The binder covers a largely helical surface of Migration and invasion enhancer 1, where hydrophobic side chains lie among lysines and glutamates, with strands along one edge. It is an antibody Fv, made of a heavy and a light variable domain.

Target sequence: MNIKVDIEYCGSCGHKKHFLELAEEIKKNVPNATVSGTAGRQASFEVQVNDELVYSKLETLAFPDFGAIADMIKDVSAGKPVKKIEPQTADCILL

Starting design: VH: QVQLVQSGAEVKKPGASVKVSCKAFGYNFDRGLIHWVRQAPGQGLEWVGWILVYVGLTNYAQKFQGRVTMTRDTSISTAYMELSRLRSDDTAVYYCARELLDDLLIDIWGQGTMVTVSS VL: DIQMTQSPSSVSASVGDRVTIACRASESIGKMLNWYQQRPGKAPQLLIYAASNLYSGVPSRFSGSGSGTDFTLTINSLQPEDFATYYCQQDIPRSPTFGGGTKLEIK

Structure prediction before any mutation:
Amino acid sequence: MNIKVDIEYCGSCGHKKHFLELAEEIKKNVPNATVSGTAGRQASFEVQVNDELVYSKLETLAFPDFGAIADMIKDVSAGKPVKKIEPQTADCILL
Amino acid sequence: QVQLVQSGAEVKKPGASVKVSCKAFGYNFDRGLIHWVRQAPGQGLEWVGWILVYVGLTNYAQKFQGRVTMTRDTSISTAYMELSRLRSDDTAVYYCARELLDDLLIDIWGQGTMVTVSS
Amino acid sequence: DIQMTQSPSSVSASVGDRVTIACRASESIGKMLNWYQQRPGKAPQLLIYAASNLYSGVPSRFSGSGSGTDFTLTINSLQPEDFATYYCQQDIPRSPTFGGGTKLEIK
Repeated sequence: MNIKVDIEYCGSCGHKKHFLELAEEIKKNVPNATVSGTAGRQASFEVQVNDELVYSKLETLAFPDFGAIADMIKDVSAGKPVKKIEPQTADCILL
Repeated sequence: QVQLVQSGAEVKKPGASVKVSCKAFGYNFDRGLIHWVRQAPGQGLEWVGWILVYVGLTNYAQKFQGRVTMTRDTSISTAYMELSRLRSDDTAVYYCARELLDDLLIDIWGQGTMVTVSS
Repeated sequence: DIQMTQSPSSVSASVGDRVTIACRASESIGKMLNWYQQRPGKAPQLLIYAASNLYSGVPSRFSGSGSGTDFTLTINSLQPEDFATYYCQQDIPRSPTFGGGTKLEIK
């Protein structure tokens, strides 16, 4: 199953590293996934899988658990539906 | 000690393909990206694309989509860039450059590979 | 894509002079800007990263400043080895782009 992942991140916030780390995690677990990134809105880290928004830092004010995203994408590649990813605990550091 | 060493100059005819290699020494090749940047004679620097080495994820400049392929062989610490359907305006020096995930600096460049496309 | 505009395209100066080179981004890039030096026939070398930080081994006569869209590279007390072409580069992974270059020539 072909999986498309698109990530919007805040380039000027220095979130390039977060994008690259998530992209590496996804490709390690789902080698046939296509992953792309776009530098966009201030404070953003918005993850779409097959054109569905699965995580929004603009909404949660925290980075997602990258492992949880990669695991969900692996499940989708095995035929499960795309689902949203829950934010990490309240003590996660934004920025 | 850290260096990138590129393959030698190439002369090609229009319509051909070229594959340039970039061998890494003195650092963990798997921990970052290799960028490819070209420079036509007397012109500025033009980014071609990058490859995230460990997993092989690539990102190409729009103008090269469909003509460029970036690969690597981690067993010999070597990255490759192949450009197809060459035309005269692809004549340039092609550089590889590393960017480590640890510091995100594009700090070490290869010596460049001259590719000349002429009939 | 983010367009990077450098000015001037060339400058003539003497050893000991102070030179300032400008770079403008078409949209805000924060401090995600690097400067490179390229001597004739050589690969580019990193000088400045994140707008104002000197890369290891770069002489203190080089400095960078700016944020958002407007950036400058300053060379205090030019030395013979500083006659080269200077490029700015926005540091966004999707589509890094370079300025057109500023050639610094000896007067």

Residues are numbered sequentially along each chain, without an antibody numbering scheme. Binder residues are marked heavy or light, and all others belong to the target. Structures and outcomes alike come from computational prediction, not measurement. Each step tests a substitution against the baseline, the best design so far.

## Step 1: Heavy Leu57 to Glu

Does heavy Leu57 to Glu make this binder stickier? No, it is predicted to be far less sticky. In CDR-H2, the leucine rests against Lys27 and Val35. The variant cannot be placed reliably on the target, so its contacts are unknown. Glutamate might pair with a lysine, but putting a charge beside a valine plausibly costs more than it returns.

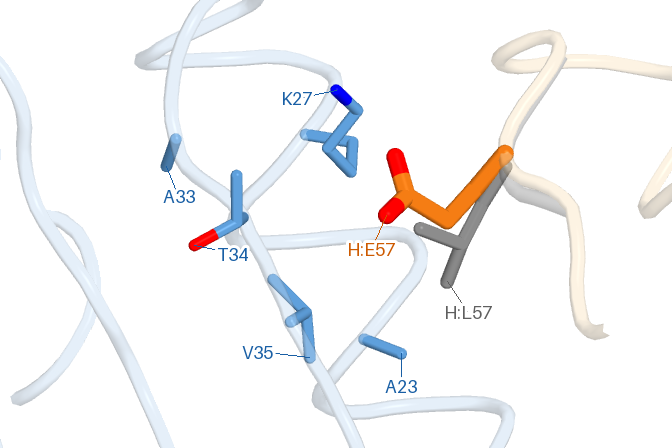
Heavy Leu57 to Glu, overlaid on the earlier pose near Lys27 and Val35, with the old side chain gray, the new one orange and target residues blue. Each close-up shows one of several predicted models, with close polar atoms joined by dashes; the discussion ignores those that don't recur across predictions.

## Step 2: Heavy Arg31 to Met

If heavy Arg31 were changed to Met, would binding suffer? Yes, predicted binding would suffer. This CDR-H1 arginine only grazes Glu24, though its positive charge may attract the carboxylate from a distance. Methionine has no such charge, but with the variant's pose uncertain, that explanation is tentative.

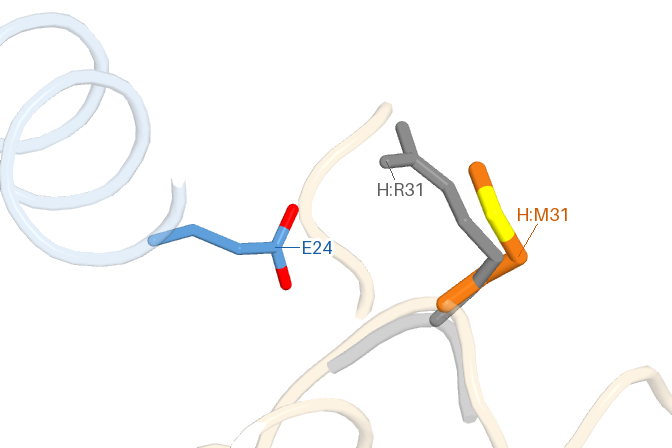
Heavy Arg31 to Met, beside the target's Glu24.

## Step 3: Heavy Tyr54 to Ser

Is it true that heavy Tyr54 to Ser would impair recognition? No, recognition is predicted to improve greatly. The CDR-H2 tyrosine lies against Glu24 and Lys28, whereas serine forms a hydrogen bond to Glu24. Elsewhere, light Met32 gains contact with Ser12. The short side chain probably brings a hydroxyl to the carboxylate without having to fit a ring against the helix. Serine joins the baseline.

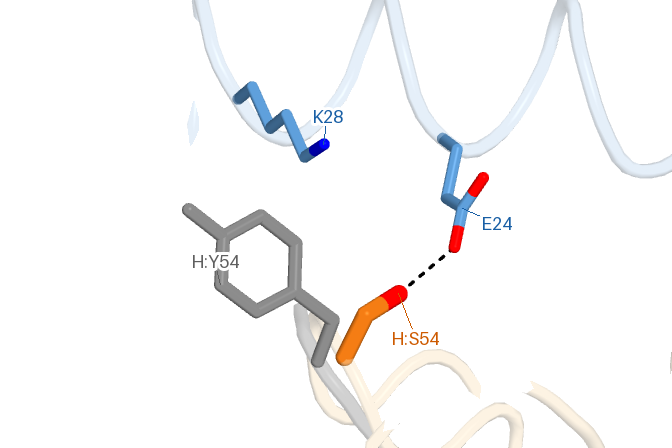
Heavy Tyr54 to Ser, with the target's Glu24 and Lys28.

## Step 4: Heavy Trp50 to Met

Is heavy Trp50 to Met affinity-enhancing, affinity-reducing or neutral? It is predicted to reduce affinity. The CDR-H2 tryptophan covers Phe19 and Leu20, while methionine finds no consistent contact. A thin, flexible chain seems unable to replace the broad ring on this hydrophobic patch, so tryptophan stays.

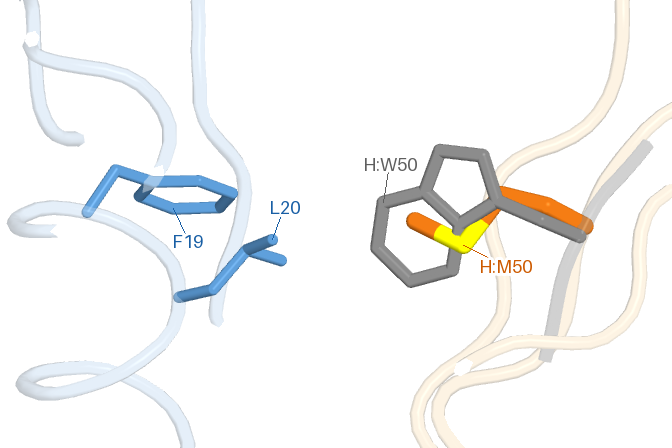
Heavy Trp50 to Met, near the target's Phe19 and Leu20.

## Step 5: Heavy Leu57 to Phe

Does heavy Leu57 to Phe make the binder stickier? No, it is computed to be less sticky. Leucine touches Val35 in the current baseline, and phenylalanine reaches Ala23 and Lys27 as well. That wider contact does not explain the loss. Together with the glutamate result, it suggests that both size and hydrophobicity matter here.

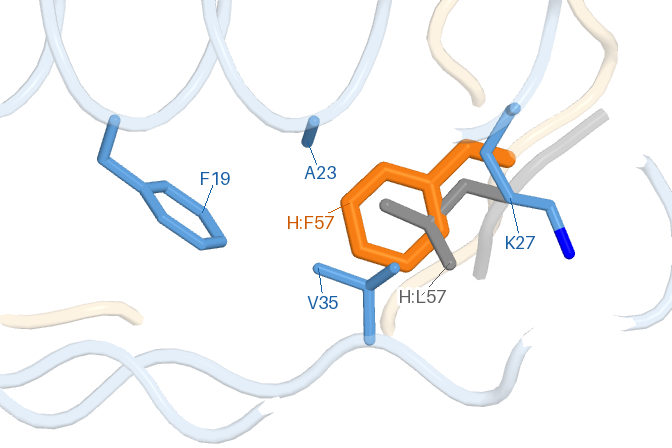
Heavy Leu57 to Phe, among the target's Phe19, Ala23, Lys27 and Val35.

## Step 6: Light Arg94 to Leu

Would changing light Arg94 to Leu hurt binding? No, modelled binding actually improves. The CDR-L3 arginine skims Thr38 and Ala39, but leucine settles against Tyr9, Lys16, Phe19 and Gly37. Two aromatic rings and a lysine's hydrocarbon stem likely suit a nonpolar neighbour better than a positive one. The backbone of light Ile92 also gains a hydrogen bond to Tyr9, while heavy Leu57 leaves Val35. The substitution is carried forward.

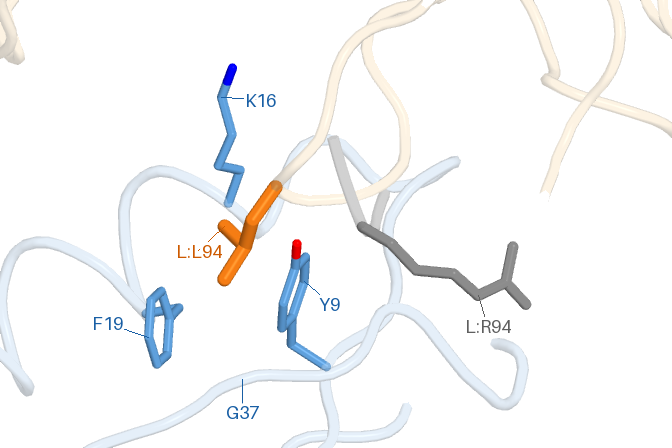
Light Arg94 to Leu, with the old binder overlaid on the new pose by the target's Tyr9, Lys16, Phe19 and Gly37.

## Step 7: Light Ile92 to Tyr

Is it true that light Ile92 to Tyr would impair recognition? No, predicted recognition stays about level. Like isoleucine, tyrosine at this CDR-L3 position lies against Gly11 and Ser12. It adds Ala39, but the backbone hydrogen bond to Tyr9 goes, as does the contact between light Met32 and Gly14. These changes may offset each other, and the baseline keeps isoleucine.

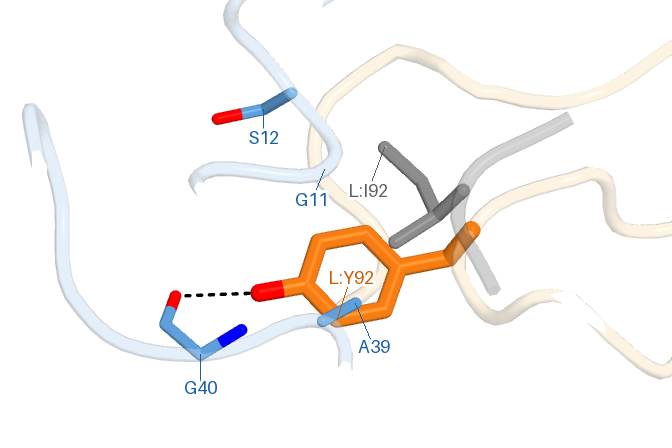
Light Ile92 to Tyr, near the target's Gly11, Ser12 and Ala39.

## Step 8: Light Pro93 to Trp

Does light Pro93 to Trp raise affinity, lower it or leave it alone? It lowers predicted affinity. The CDR-L3 proline brushes Tyr9 and Ala39, and tryptophan leans more fully on Ala39. Heavy Leu101 gains a backbone hydrogen bond to Lys17, but light Ile92 loses its bond to Tyr9, and light Met32 leaves Ser12 and Gly14. The bulky ring may disturb how the light chain sits.

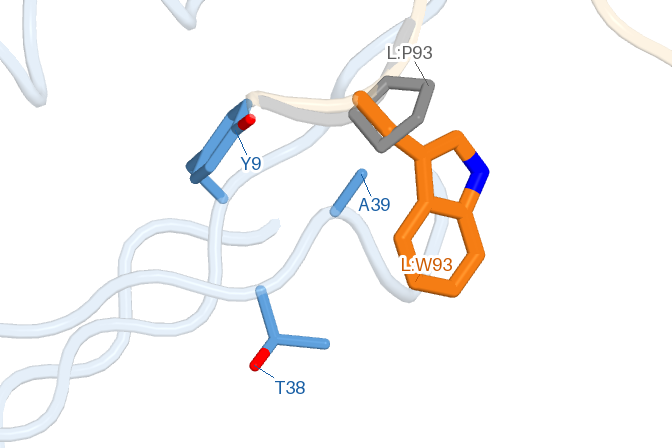
Light Pro93 to Trp, with the target's Tyr9, Thr38 and Ala39.

## Step 9: Heavy Asp102 to Glu

Does heavy Asp102 to Glu make for a stickier binder? No, it is expected to be about equally sticky. Either acid at this CDR-H3 position makes only glancing contact with Lys17. The extra length yields no salt bridge, and aspartate stays.

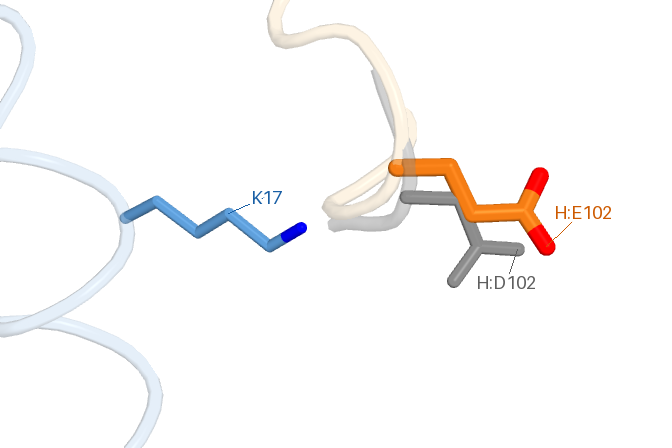
Heavy Asp102 to Glu, beside the target's Lys17.

## Step 10: Heavy Asp30 to Thr

If heavy Asp30 were changed to Thr, would binding suffer? No, it is predicted to hold steady. Both side chains sit in CDR-H1, only just within reach of Glu24. Removing the negative charge apparently relieves little repulsion, and the baseline is unchanged.

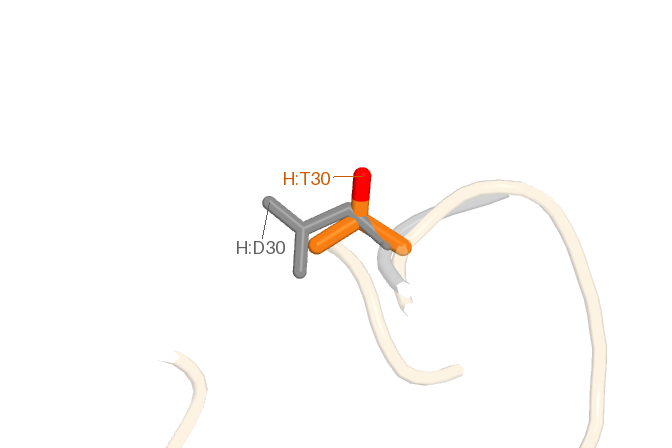
Heavy Asp30 to Thr, with no target residue close enough to draw.

## Step 11: Light Asp91 to Glu

Is it fair to say that light Asp91 to Glu impairs recognition? No, modelled recognition is about the same. The CDR-L3 aspartate forms a salt bridge with Lys16, which glutamate hardly contacts. The loss costs surprisingly little, perhaps because heavy Glu99 also pairs with that lysine. Aspartate is retained.

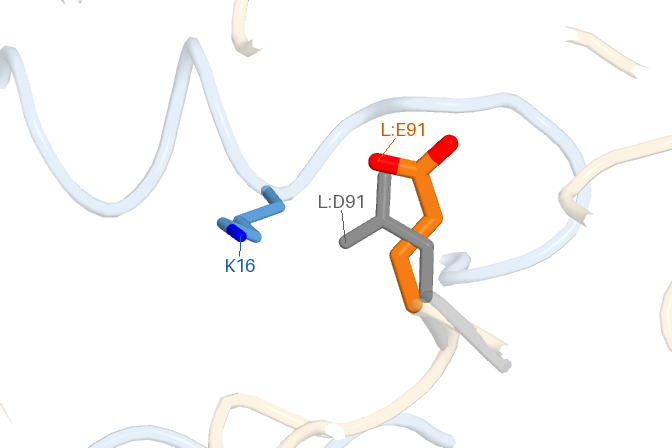
Light Asp91 to Glu, beside the target's Lys16.

## Step 12: Light Ile92 to Arg

Is light Ile92 to Arg enhancing, reducing or neutral for affinity? The prediction is roughly neutral. Arginine trades isoleucine's contacts with Tyr9, Gly11 and Ser12 for a hydrogen bond to the backbone of Gly40. Meanwhile, heavy Arg31 comes near the like-charged Lys17, and light Met32 loses Gly14. The new bond may compensate, but the baseline stays as it is.

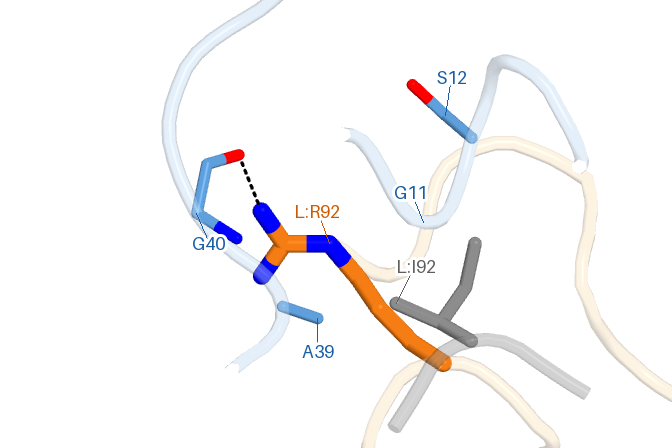
Light Ile92 to Arg, near the target's Gly11, Ser12 and Gly40.

## Step 13: Light Leu94 to Asp

Does light Leu94 to Asp make the binder stickier? No, it is predicted to be less sticky. Aspartate leaves leucine's place among Tyr9, Lys16, Phe19 and Gly37 to touch Thr38 and hydrogen-bond to the backbone of Ala39. Light Pro93 now meets Tyr9 and Lys16, and light Ile92 exchanges Tyr9 and Ser12 for Ala39. Charges of both signs have fared worse than leucine, which points to hydrophobic packing as its advantage.

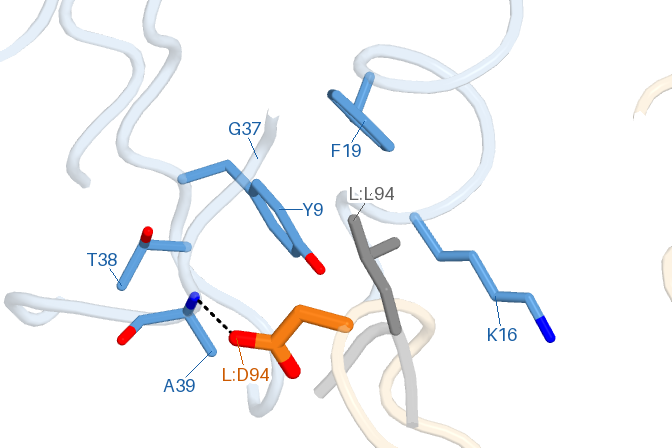
Light Leu94 to Asp, among the target's Tyr9, Lys16, Phe19, Thr38 and Ala39.

## Step 14: Heavy Leu52 to Phe

Would binding suffer from heavy Leu52 to Phe? No, computed binding holds about steady. The CDR-H2 leucine touches Glu24, and phenylalanine adds Leu20. However, heavy Trp50 loses Leu20, so one ring seems merely to take over from another. Leucine stays.

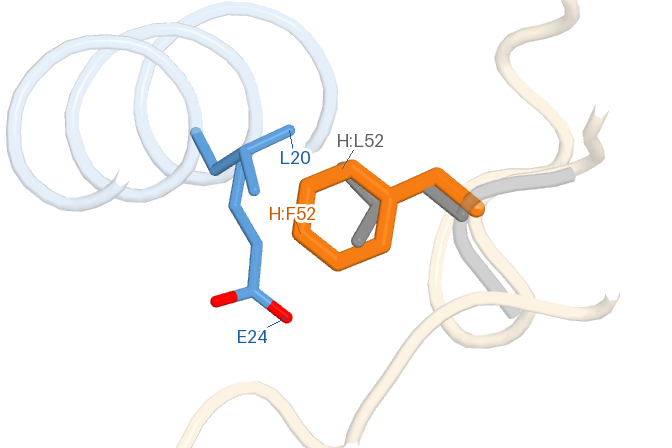
Heavy Leu52 to Phe, with the target's Leu20 and Glu24.

## Step 15: Heavy Leu33 to Phe

Is it true that heavy Leu33 to Phe would impair recognition? Yes, predicted recognition is severely impaired. Both side chains reach Leu20 from CDR-H1. With phenylalanine, heavy Trp50 loses Leu20 and light Met32 loses Gly14, although heavy Leu57 gains Lys27. The same tryptophan contact disappeared harmlessly in the previous step, so crowding by the larger ring is a likelier cause.

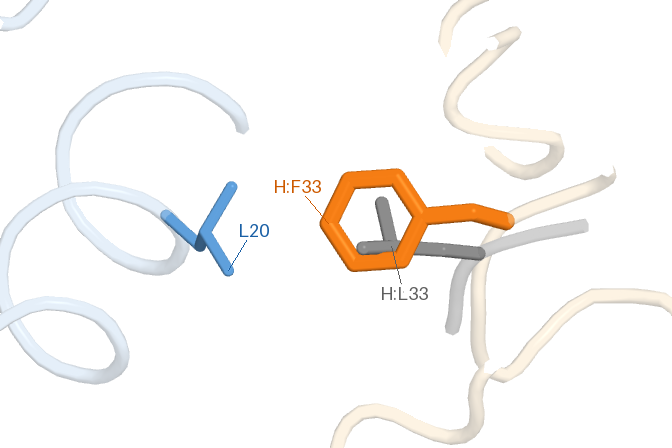
Heavy Leu33 to Phe, beside the target's Leu20.

## Step 16: Light Pro93 to Thr

Does light Pro93 to Thr enhance affinity, reduce it or make no difference? It enhances predicted affinity. Threonine, like proline, only brushes Tyr9 and Ala39, and it adds a faint touch on Lys16. Light Met32 loses Gly14, and light Ile92 loses its backbone hydrogen bond to Tyr9. These contacts do not explain the gain, though replacing a rigid proline with a small residue may let CDR-L3 relax. Threonine enters the baseline.

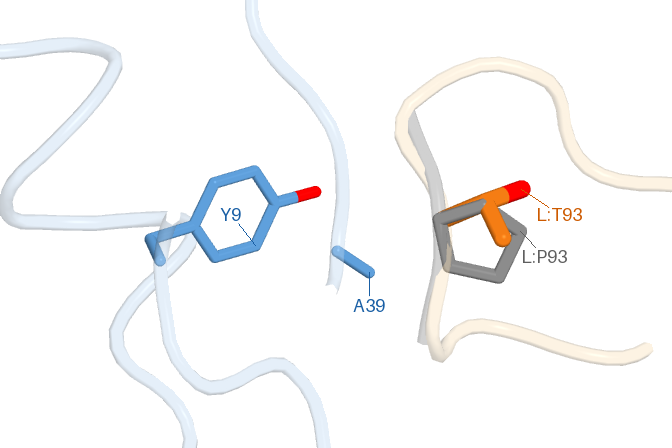
Light Pro93 to Thr, near the target's Tyr9 and Ala39.

## Step 17: Heavy Asp30 to Lys

Does heavy Asp30 to Lys make the binder stickier? No, it is modelled as about equally sticky. Lysine could in principle pair with Glu24, but it only grazes it, as aspartate does. The position appears too peripheral for charge to matter, and aspartate remains.

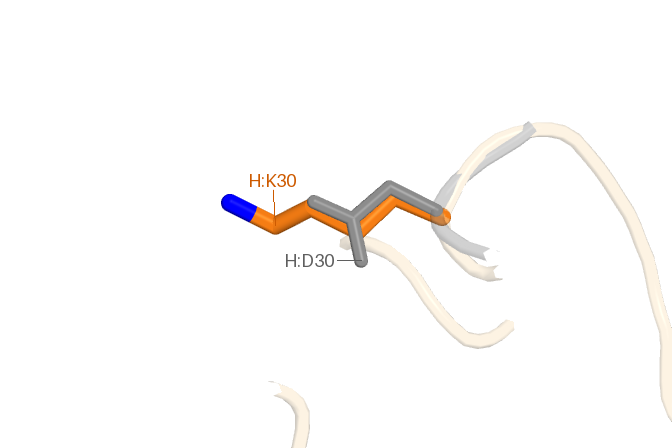
Heavy Asp30 to Lys, with no target residue near enough to show.

## The resulting design

The best design combines heavy Tyr54 to Ser, light Arg94 to Leu and light Pro93 to Thr. It is predicted to bind far better than the start, and its interface is modelled with confidence.

Final design: VH: QVQLVQSGAEVKKPGASVKVSCKAFGYNFDRGLIHWVRQAPGQGLEWVGWILVSVGLTNYAQKFQGRVTMTRDTSISTAYMELSRLRSDDTAVYYCARELLDDLLIDIWGQGTMVTVSS VL: DIQMTQSPSSVSASVGDRVTIACRASESIGKMLNWYQQRPGKAPQLLIYAASNLYSGVPSRFSGSGSGTDFTLTINSLQPEDFATYYCQQDITLSPTFGGGTKLEIK

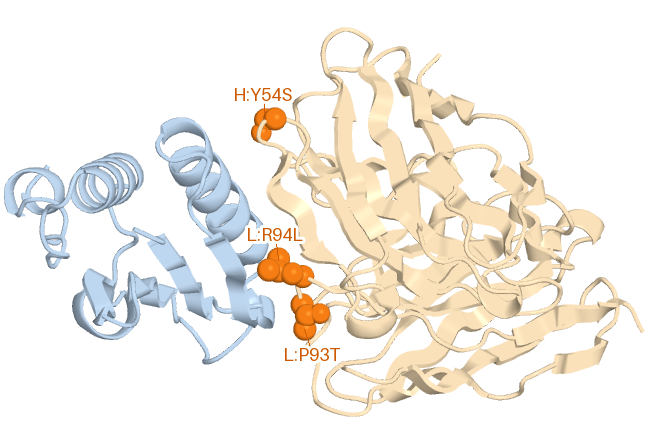
The whole final complex, with the target pale blue, the binder pale orange and the side chains that differ from the start as orange spheres.

## What this target wants

The predictions favor well-fitted hydrophobic side chains on two patches: heavy Leu33 and heavy Trp50 on Leu20, and light Leu94 among Tyr9, Lys16, Phe19 and Gly37. They also favor a small hydrogen-bond donor at heavy 54, facing Glu24, and threonine over proline or tryptophan at light 93.

Heavy Glu99 and light Asp91 form salt bridges with Lys16, though the light-chain bridge appears dispensable. Heavy Val55, heavy Leu101 and heavy Leu104 add nonpolar packing along the helix but, like heavy Glu99, are untested. Heavy positions 30, 52 and 102 and light position 92 tolerate the substitutions tried without benefiting.

The predictions argue against larger aromatic rings at heavy 33, heavy 57 and light 93, against charge at light 94 or an acid at heavy 57, and against methionine in place of heavy Arg31 or heavy Trp50. On this surface, matching size and chemistry to each site is a better guide to predicted binding than adding contacts.